Reading a nanobody interface on the XerC core-binding domain

A methionine lies on a helical face of the core-binding domain of the tyrosine recombinase XerC from Bradyrhizobium diazoefficiens, a greasy side chain on a surface rich in arginines. That face is the target for the nanobody (VHH) variants compared here. Every structure, and every gain, loss or tie, is a computational estimate rather than a measurement.

Target sequence: PSIAQEMTRWLSHLGAERRLSPKTLEAYGRDLRQCLDFLCNHWGERVTLKRFAALEATDVRAFMAMRRADDIAGRSLMRALAGLRSFGRFLE

Starting nanobody: QLQLVESGGGLVQAGGSLRLSCTASGSADFMGWFRQGPGKEREFVAVIDWEAGNPYYVDSVKGRFTISRDNAKNTLYLQMNSLKSEDTAVYYCAAYDEGSNGKAYWGKGTRVTVSS

Predicted complex (target, then binder):
């Protein structure tokens, strides 16, 4: 399964099983897509499930630094981290 | 409704140290510190995954600031060493709890002034 397919399954799971609001699901989807775009550029390669499973703390710190540079309106960095953690746990 | 109360701010000379505290009325998934300097936008300083204890820092404070928590007291700390004039800001405690519709909570802030 592709990482995009797993993201769809993850958001469906959060909506159905965890009953998260549509606004939260929309935000998590956006945050994760931004994270995957960042990782693709950061690693210089396509983000597969195998490569994502090897995500390290330094990668997360780099993502946070990128989000900090782009977050001029006080967007929720912690929401993005929570979404990333949630997706990572879902894949295990 | 999660409430956050900061303390420990004050006036300190450059090179000095301060420790900020933030007591939470309940648990959260992530807690952290943001700051807003004079005429600037609020910026990320440090955050910690409350359960796992993994800390993350903005580059400008790495090696000088240490975020930590005390689970028993629901209290978040920020140890600030080697303070510089650019660290002058109002420091805000923040928390995020996925289970509360993904809302973020903010304290009222504590002022830190670093004099030369």
């Amino acid at each position: 399964p592709s990482i995009a397919q797993e993201m769809t399954r993850w958001l469906s799971h959060l909506g159905a099983e965890r009953r998260l609001s549509p606004k939260t699901l929309e935000a998590y989807g956006r945050d994760l897509r931004q994270c995957l775009d960042f990782l693709c550029n950061h690693w210089g390669e396509r983000v597969t499930l195998k490569r994502f499973a090897a995500l390290e703390a330094t990668d997360v710190r780099a993502f946070m630094a990128m989000r900090r540079a782009d977050d001029i309106a006080g967007r929720s960095l912690m929401r993005a981290l929570a979404g990333l953690r949630s997706f990572g746990r879902f894949l295990e | 409704q999660l409430q956050l109360v900061e303390s420990g701010g004050g006036l300190v000379q450059a090179g000095g140290s301060l420790r900020l505290s933030c007591t939470a009325s309940g648990s959260a998934d992530f807690m952290g510190w943001f700051r807003q300097g004079p005429g600037k936008e609020r910026e990320f300083v440090a955050v910690i995954d409350w359960e796992a204890g993994n800390p993350y820092y903005v580059d400008s404070v790495k090696g000088r600031f240490t975020i930590s928590r005390d689970n028993a007291k629901n209290t978040l700390y920020l140890q600030m060493n080697s303070l510089k004039s650019e660290d002058t800001a109002v420091y805000y405690c923040a928390a995020y709890d996925e289970g509360s519709n993904g809302k973020a909570y903010w304290g009222k802030g504590t002022r830190v002034t670093v004099s030369s």

Numbering is sequential along each chain, with no antibody scheme. Each mutant is built on and compared with the best design so far, called the reference, which is initially the starting nanobody.

D29E lengthens a binder aspartate that lies against target R85 and forms a salt bridge with it. The predicted binding call is no change. E29 only grazes target A82 and R85, while binder E51 picks up a bridge to R85, which may offset the loss. D29 stays.

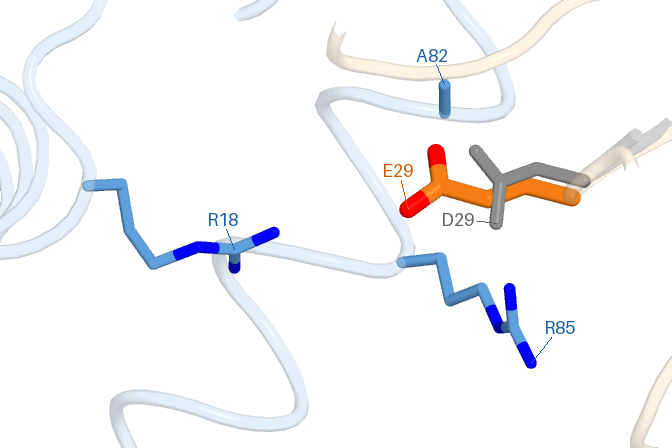
D29E near target R18, A82 and R85, with the old side chain in gray, the new one in orange and target residues in blue. The close-ups each come from a single predicted structure, whose polar contacts are dashed; the description keeps to bonds found in a majority of the models.

N54F replaces a binder asparagine that has no lasting contact with the target. Computed affinity improves over the reference. F54 rests on target A57, and binder N101 gains a hydrogen bond to target S21. A hydrophobic side chain probably suits the small nonpolar alanine better than an amide does. N54F is carried forward.

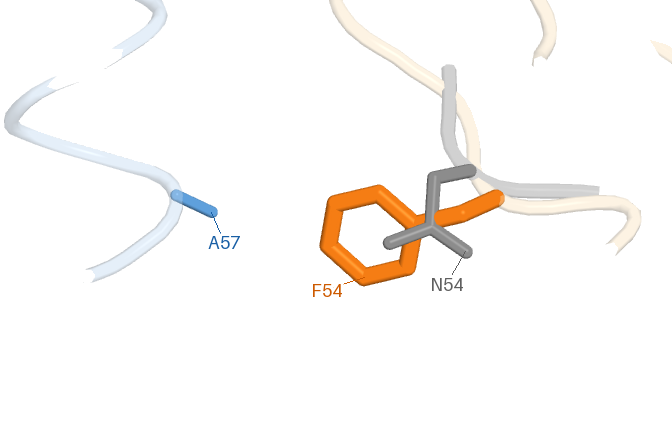
N54F beside target A57.

E98D shortens a binder glutamate that pairs with target R18, packs against L20 and Y28, and hydrogen bonds to Y28. It is predicted to be a setback. D98 keeps only the hydrogen bond. With one methylene fewer, it seems to bring the same charge without the reach for pairing or packing. The reference keeps E98.

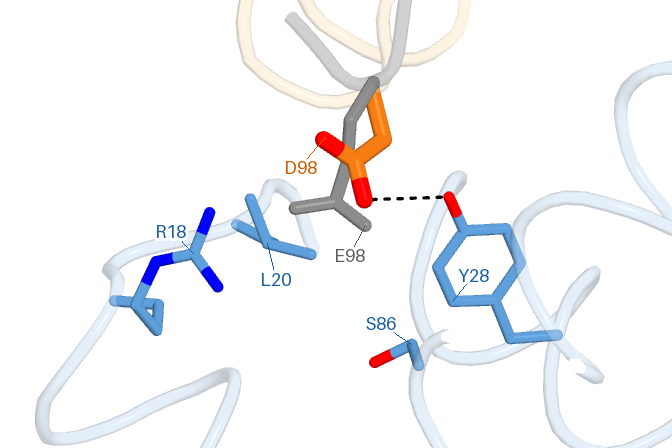
E98D with target R18, L20, Y28 and S86.

A104Q changes a binder alanine that just brushes target R75 and M78. The modelled binding call is a gain. Q104 packs against both and hydrogen bonds to the backbone of target G74 and R75. The likely benefit is length, since glutamine can cover surface and reach main-chain groups that a methyl cannot. A104Q joins the reference.

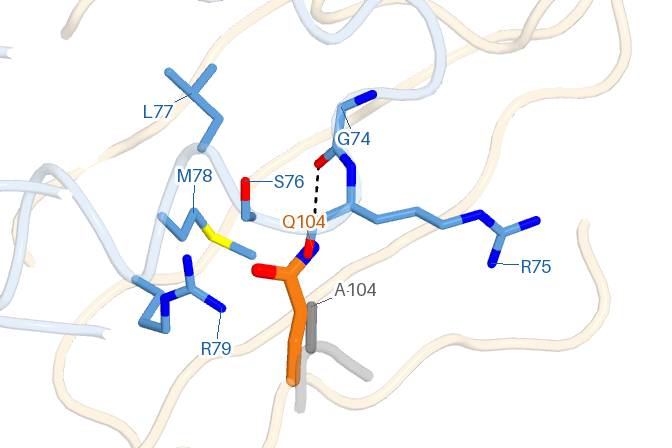
A104Q alongside the target stretch from G74 to R79.

E98M/G99D replaces the binder glutamate that engages target R18, L20 and Y28, along with a neighboring glycine that has no stable contact. Predicted affinity rises above the reference. M98 nestles among target L14, Y28, A82 and S86, and D99 takes over the R18 salt bridge. This looks like a useful division of labor between packing and charge pairing, though neither mutation can be credited alone. Both are kept.

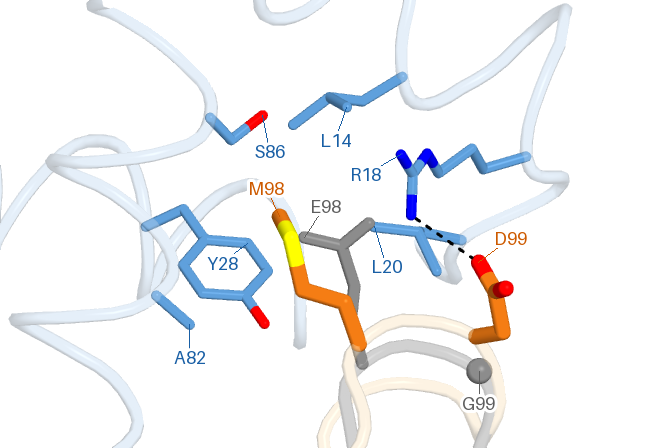
E98M/G99D among target L14, R18, L20, Y28, A82 and S86.

D29S/Y56N/D99G alters three binder residues: D29 pairs with target R85, Y56 covers target V60, R61, M64 and L81, and D99 pairs with target R18. The combination is expected to weaken binding. Both salt bridges disappear, G99 merely skims target L20, and N56 reaches only M64. Lost charge pairing and lost aromatic surface are both plausible causes, and this mutant cannot separate them. The reference stands.

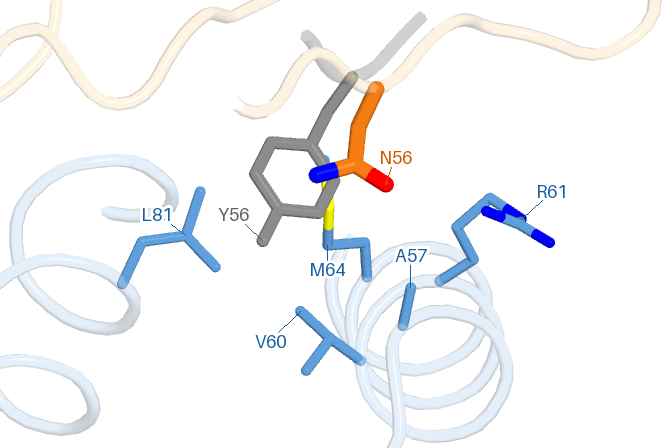
Y56N, one of the three mutations, with target A57, V60, R61, M64 and L81.

Y96V swaps a binder tyrosine that hydrogen bonds to target Y28 and packs against Y28, M78, R79 and A82. The predicted binding call is a large loss. V96 retains only M78 and R79, and binder N101 loses its hold on target S21. Valine is apparently too short to span the two target helices, and the adjoining binder loop may shift as a result. Y96 stays.

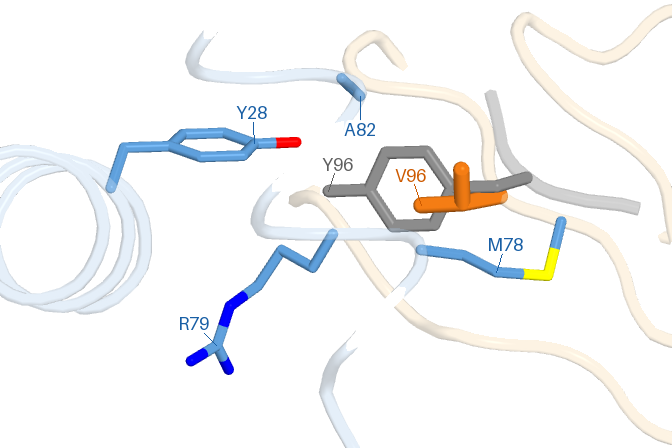
Y96V with target Y28, M78, R79 and A82.

N101Y replaces a binder asparagine that sits against target S21 and hydrogen bonds to its backbone, its side chain and T24. Computed affinity falls far below the reference. Y101 makes only glancing contact with T24, and those hydrogen bonds are gone. A bulky ring probably cannot fit where the compact amide meets several polar groups. The mutation is dropped.

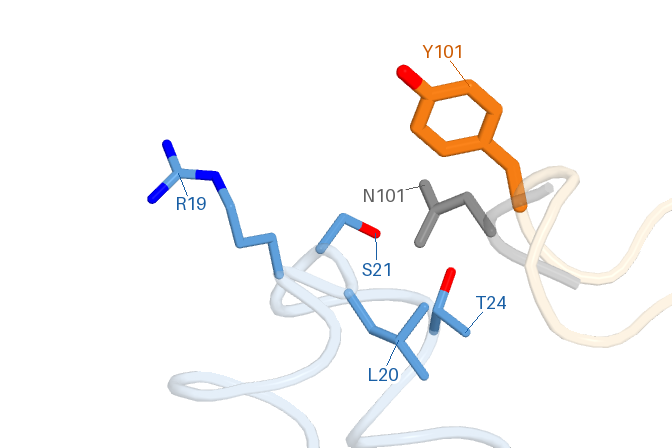
N101Y near target R19, L20, S21 and T24.

F54L exchanges the binder ring resting on target A57 for an aliphatic side chain. The prediction is a wash. L54 hardly reaches A57, which suggests that hydrophobic character here matters more than that particular contact. The reference keeps F54.

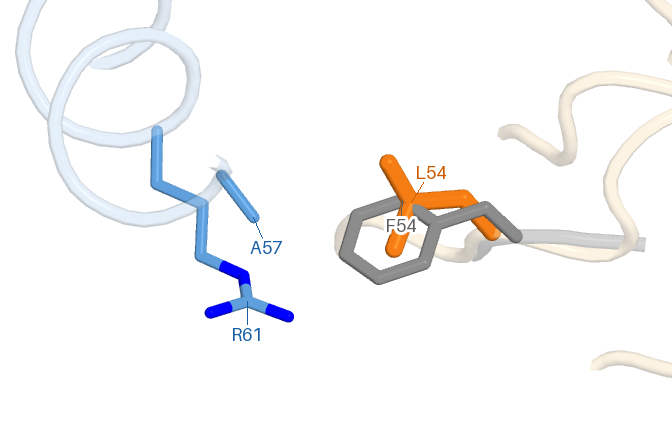
F54L with target A57 and R61.

F30V/M98I/N101D changes three parts of the binder. F30 lies on target M78, L81, A82 and R85, M98 contacts target L14, Y28, A82 and S86, and N101 bonds to target S21 and T24. The computed binding call is a gain.

V30 still covers M78, L81 and A82. I98 packs against Y28 and S86 and bonds to Y28 through its own backbone. D101 preserves the asparagine's hydrogen bonds and adds contact with target L20. Binder V47 now reaches target L81, although some contacts lapse, including binder D29's bridge to R85 and binder F54's touch on A57. The compact branched residues may let the surfaces settle together better, but the result belongs to the set. All three enter the reference.

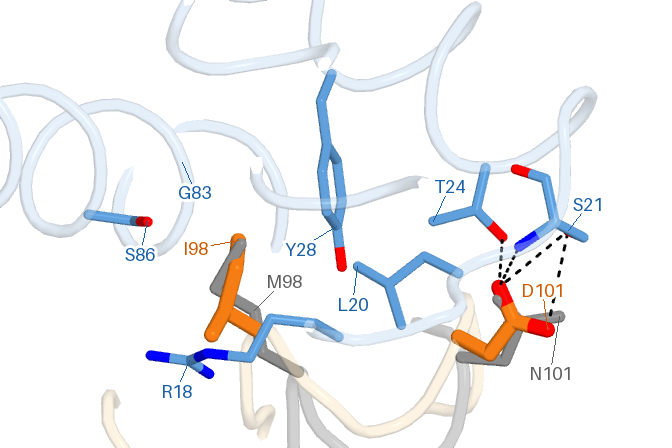
M98I and N101D with target R18, L20, S21, T24, Y28 and S86.

V47R puts arginine in place of a binder valine that sits on target M78 and L81. Predicted affinity declines steeply from the reference. R47 contacts target M64 and L81, while binder F44 loses target L77 and binder Y56 loses V60 and L81. A long, charged side chain in this hydrophobic patch likely disturbs its neighbors and is costly to shield from water. V47 stays.

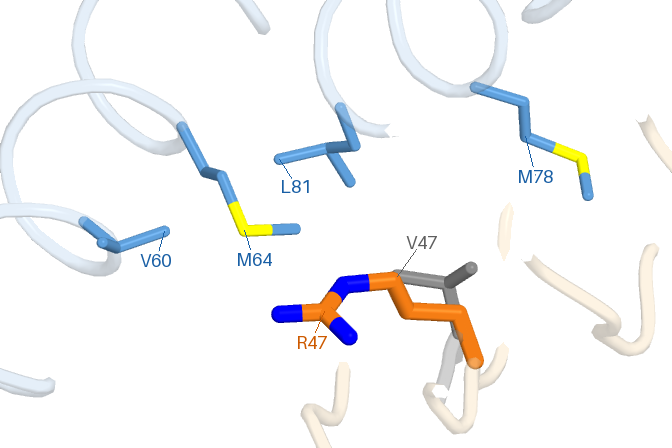
V47R among target V60, M64, M78 and L81.

Y96K substitutes lysine for the binder tyrosine that spans target Y28, M78, R79 and A82. It is predicted to be a major setback. Like valine, lysine holds M78 and R79 but loses Y28 and A82. Length alone does not seem to replace the phenol ring, and a positive charge beside target R79 may add to the cost. The reference is unchanged.

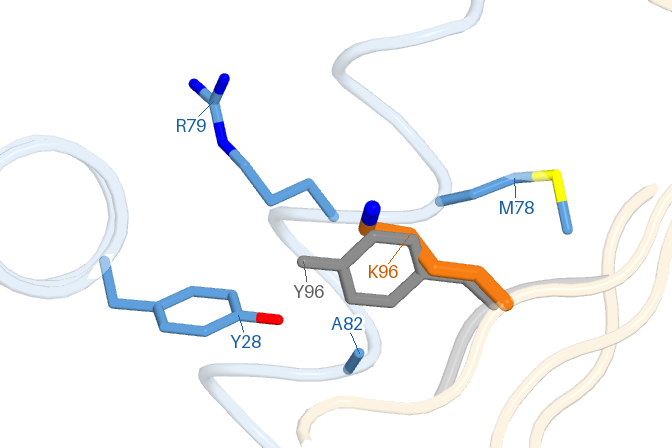
Y96K with target Y28, M78, R79 and A82.

D101N restores asparagine where the binder's aspartate contacts target L20 and bonds to S21 and T24. The modelled binding call is no change. N101 makes the same hydrogen bonds, so shape appears to count for more than charge. This also suggests that the earlier triple gain owes more to F30V, M98I or both. D101 stays.

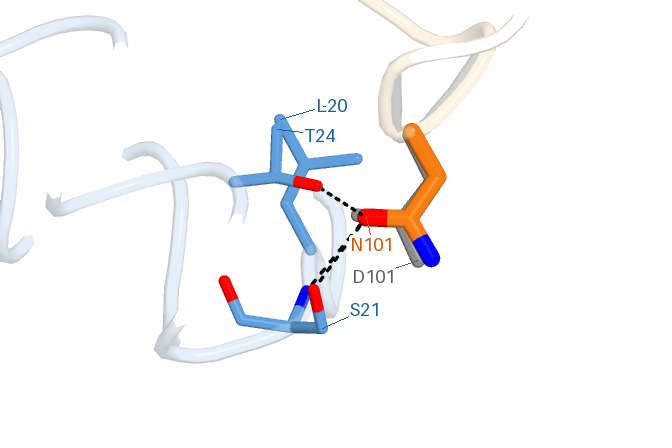
D101N beside target L20, S21 and T24.

Y56L/I98W changes the binder tyrosine on target V60, R61 and L81 and the isoleucine on target Y28 and S86. Computed affinity drops far below the reference. L56 touches only target M64, while W98 contacts L14, R18, A82 and S86 and keeps the backbone bond to Y28. Leucine may leave the tyrosine's patch uncovered, or tryptophan may crowd its site despite touching more residues. Neither is kept.

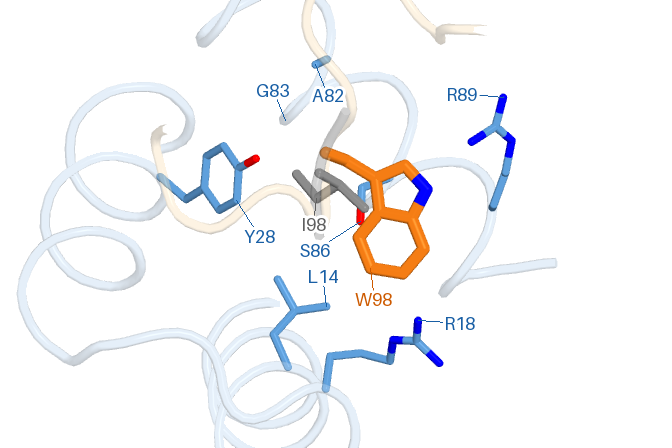
I98W, one of the two mutations, amid target L14, R18, Y28, A82 and S86.

I98P/D101R replaces the binder isoleucine whose backbone bonds to target Y28 and the aspartate bonded to target S21 and T24. The pair is a predicted setback. P98 packs against target L20 and Y28 without the backbone bond, R101 only brushes S21 and T24, and binder Y96 loses its hydrogen bond to Y28. Proline has no backbone NH and arginine is probably too long for its site, so either could contribute. The reference stands.

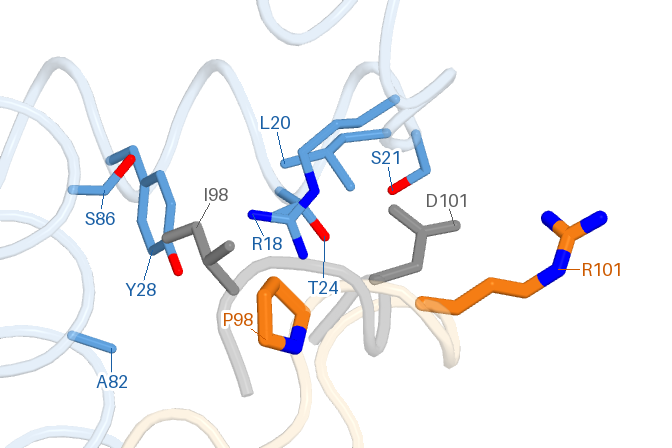
I98P/D101R with target R18, L20, S21, T24, Y28 and S86.

D101S shortens the binder aspartate that lies against target L20 and S21 and bonds to S21 and T24. The predicted binding call is a loss. S101 has only faint contact with L20 and T24. Being polar is apparently not enough, as a lone hydroxyl lacks the reach of aspartate or asparagine. D101 stays.

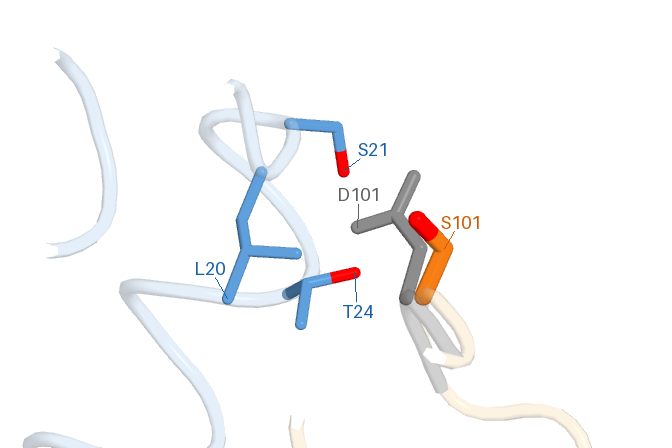
D101S beside target L20, S21 and T24.

Y96F/Q104D removes the binder hydroxyl that bonds to target Y28 and puts an acid in place of the glutamine now resting on target M78. Modelled affinity declines sharply from the reference. F96 keeps the tyrosine's packing but lacks its hydrogen bond, and D104 has no persistent contact. The hydroxyl may well matter, but lost cover over M78 could also explain the drop. Both mutations are discarded.

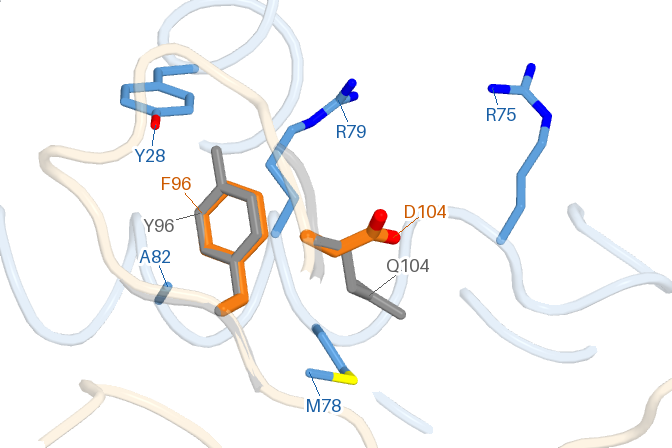
Y96F/Q104D with target Y28, R75, M78, R79 and A82.

G32N adds a side chain to a binder glycine that scarcely meets target M78. It is expected to be a severe setback. N32 packs against M78, but binder V47 loses that contact and binder D49 loses its salt bridge to target R85, even as binder D29 regains one. Glycine probably leaves room for the methionine, and a polar amide there disrupts the fit. G32 stays.

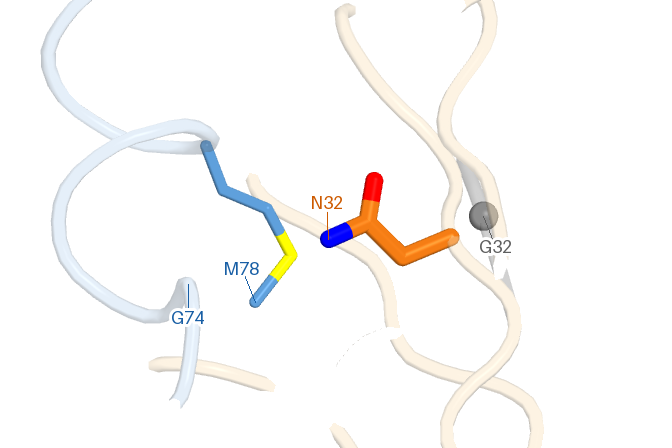
G32N near target G74 and M78.

I98V trims a carbon from the binder isoleucine that packs against target Y28 and S86. The computed binding call is no change. V98 keeps both contacts and the backbone bond to Y28, so the extra carbon seems dispensable. The reference keeps I98.

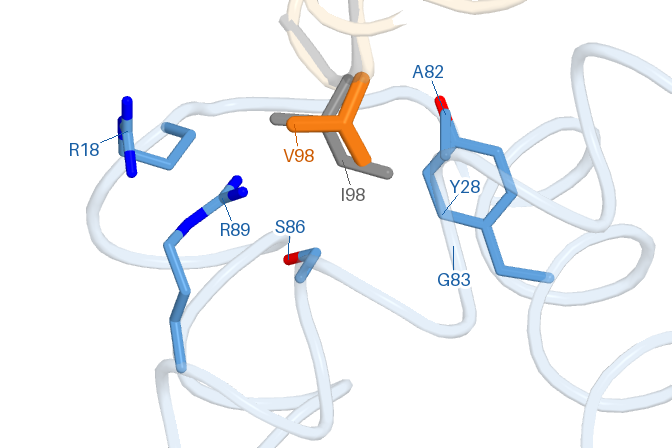
I98V with target R18, Y28, A82, G83, S86 and R89.

The best design overall is the starting nanobody plus F30V/N54F/E98I/G99D/N101D/A104Q. It is predicted to bind far better than the start, and its interface is modelled with confidence.

Final sequence: QLQLVESGGGLVQAGGSLRLSCTASGSADVMGWFRQGPGKEREFVAVIDWEAGFPYYVDSVKGRFTISRDNAKNTLYLQMNSLKSEDTAVYYCAAYDIDSDGKQYWGKGTRVTVSS

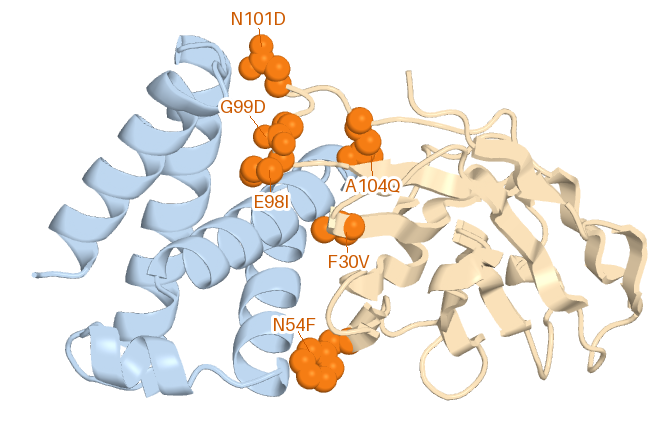
The final complex, with the target in pale blue, the binder in pale orange and side chains that differ from the start as orange spheres.

The predictions favor a close, uncharged fit around target M78 and L81. On the binder, that means hydrophobic residues at 30 and 47, supported by F34, F44 and A94, with glycine at 32 leaving room and glutamine at 104 reaching the methionine. Tyrosine at 96 links this patch to target Y28. Tyrosine at 56 also looks worth keeping, though it is only ever changed alongside other residues, and position 54 accepts either phenylalanine or leucine.

Around that center, the predictions favor isoleucine or valine at binder position 98, with its backbone bonded to target Y28, and aspartate or asparagine at 101 for target S21 and T24. Binder aspartates 29, 49 and 99 pair with target R89, R85 and R18, respectively. The binder changes to avoid are arginine at 47, asparagine at 32, valine or lysine at 96, aspartate at 98, and anything at 101 too short or too bulky to keep its hydrogen bonds.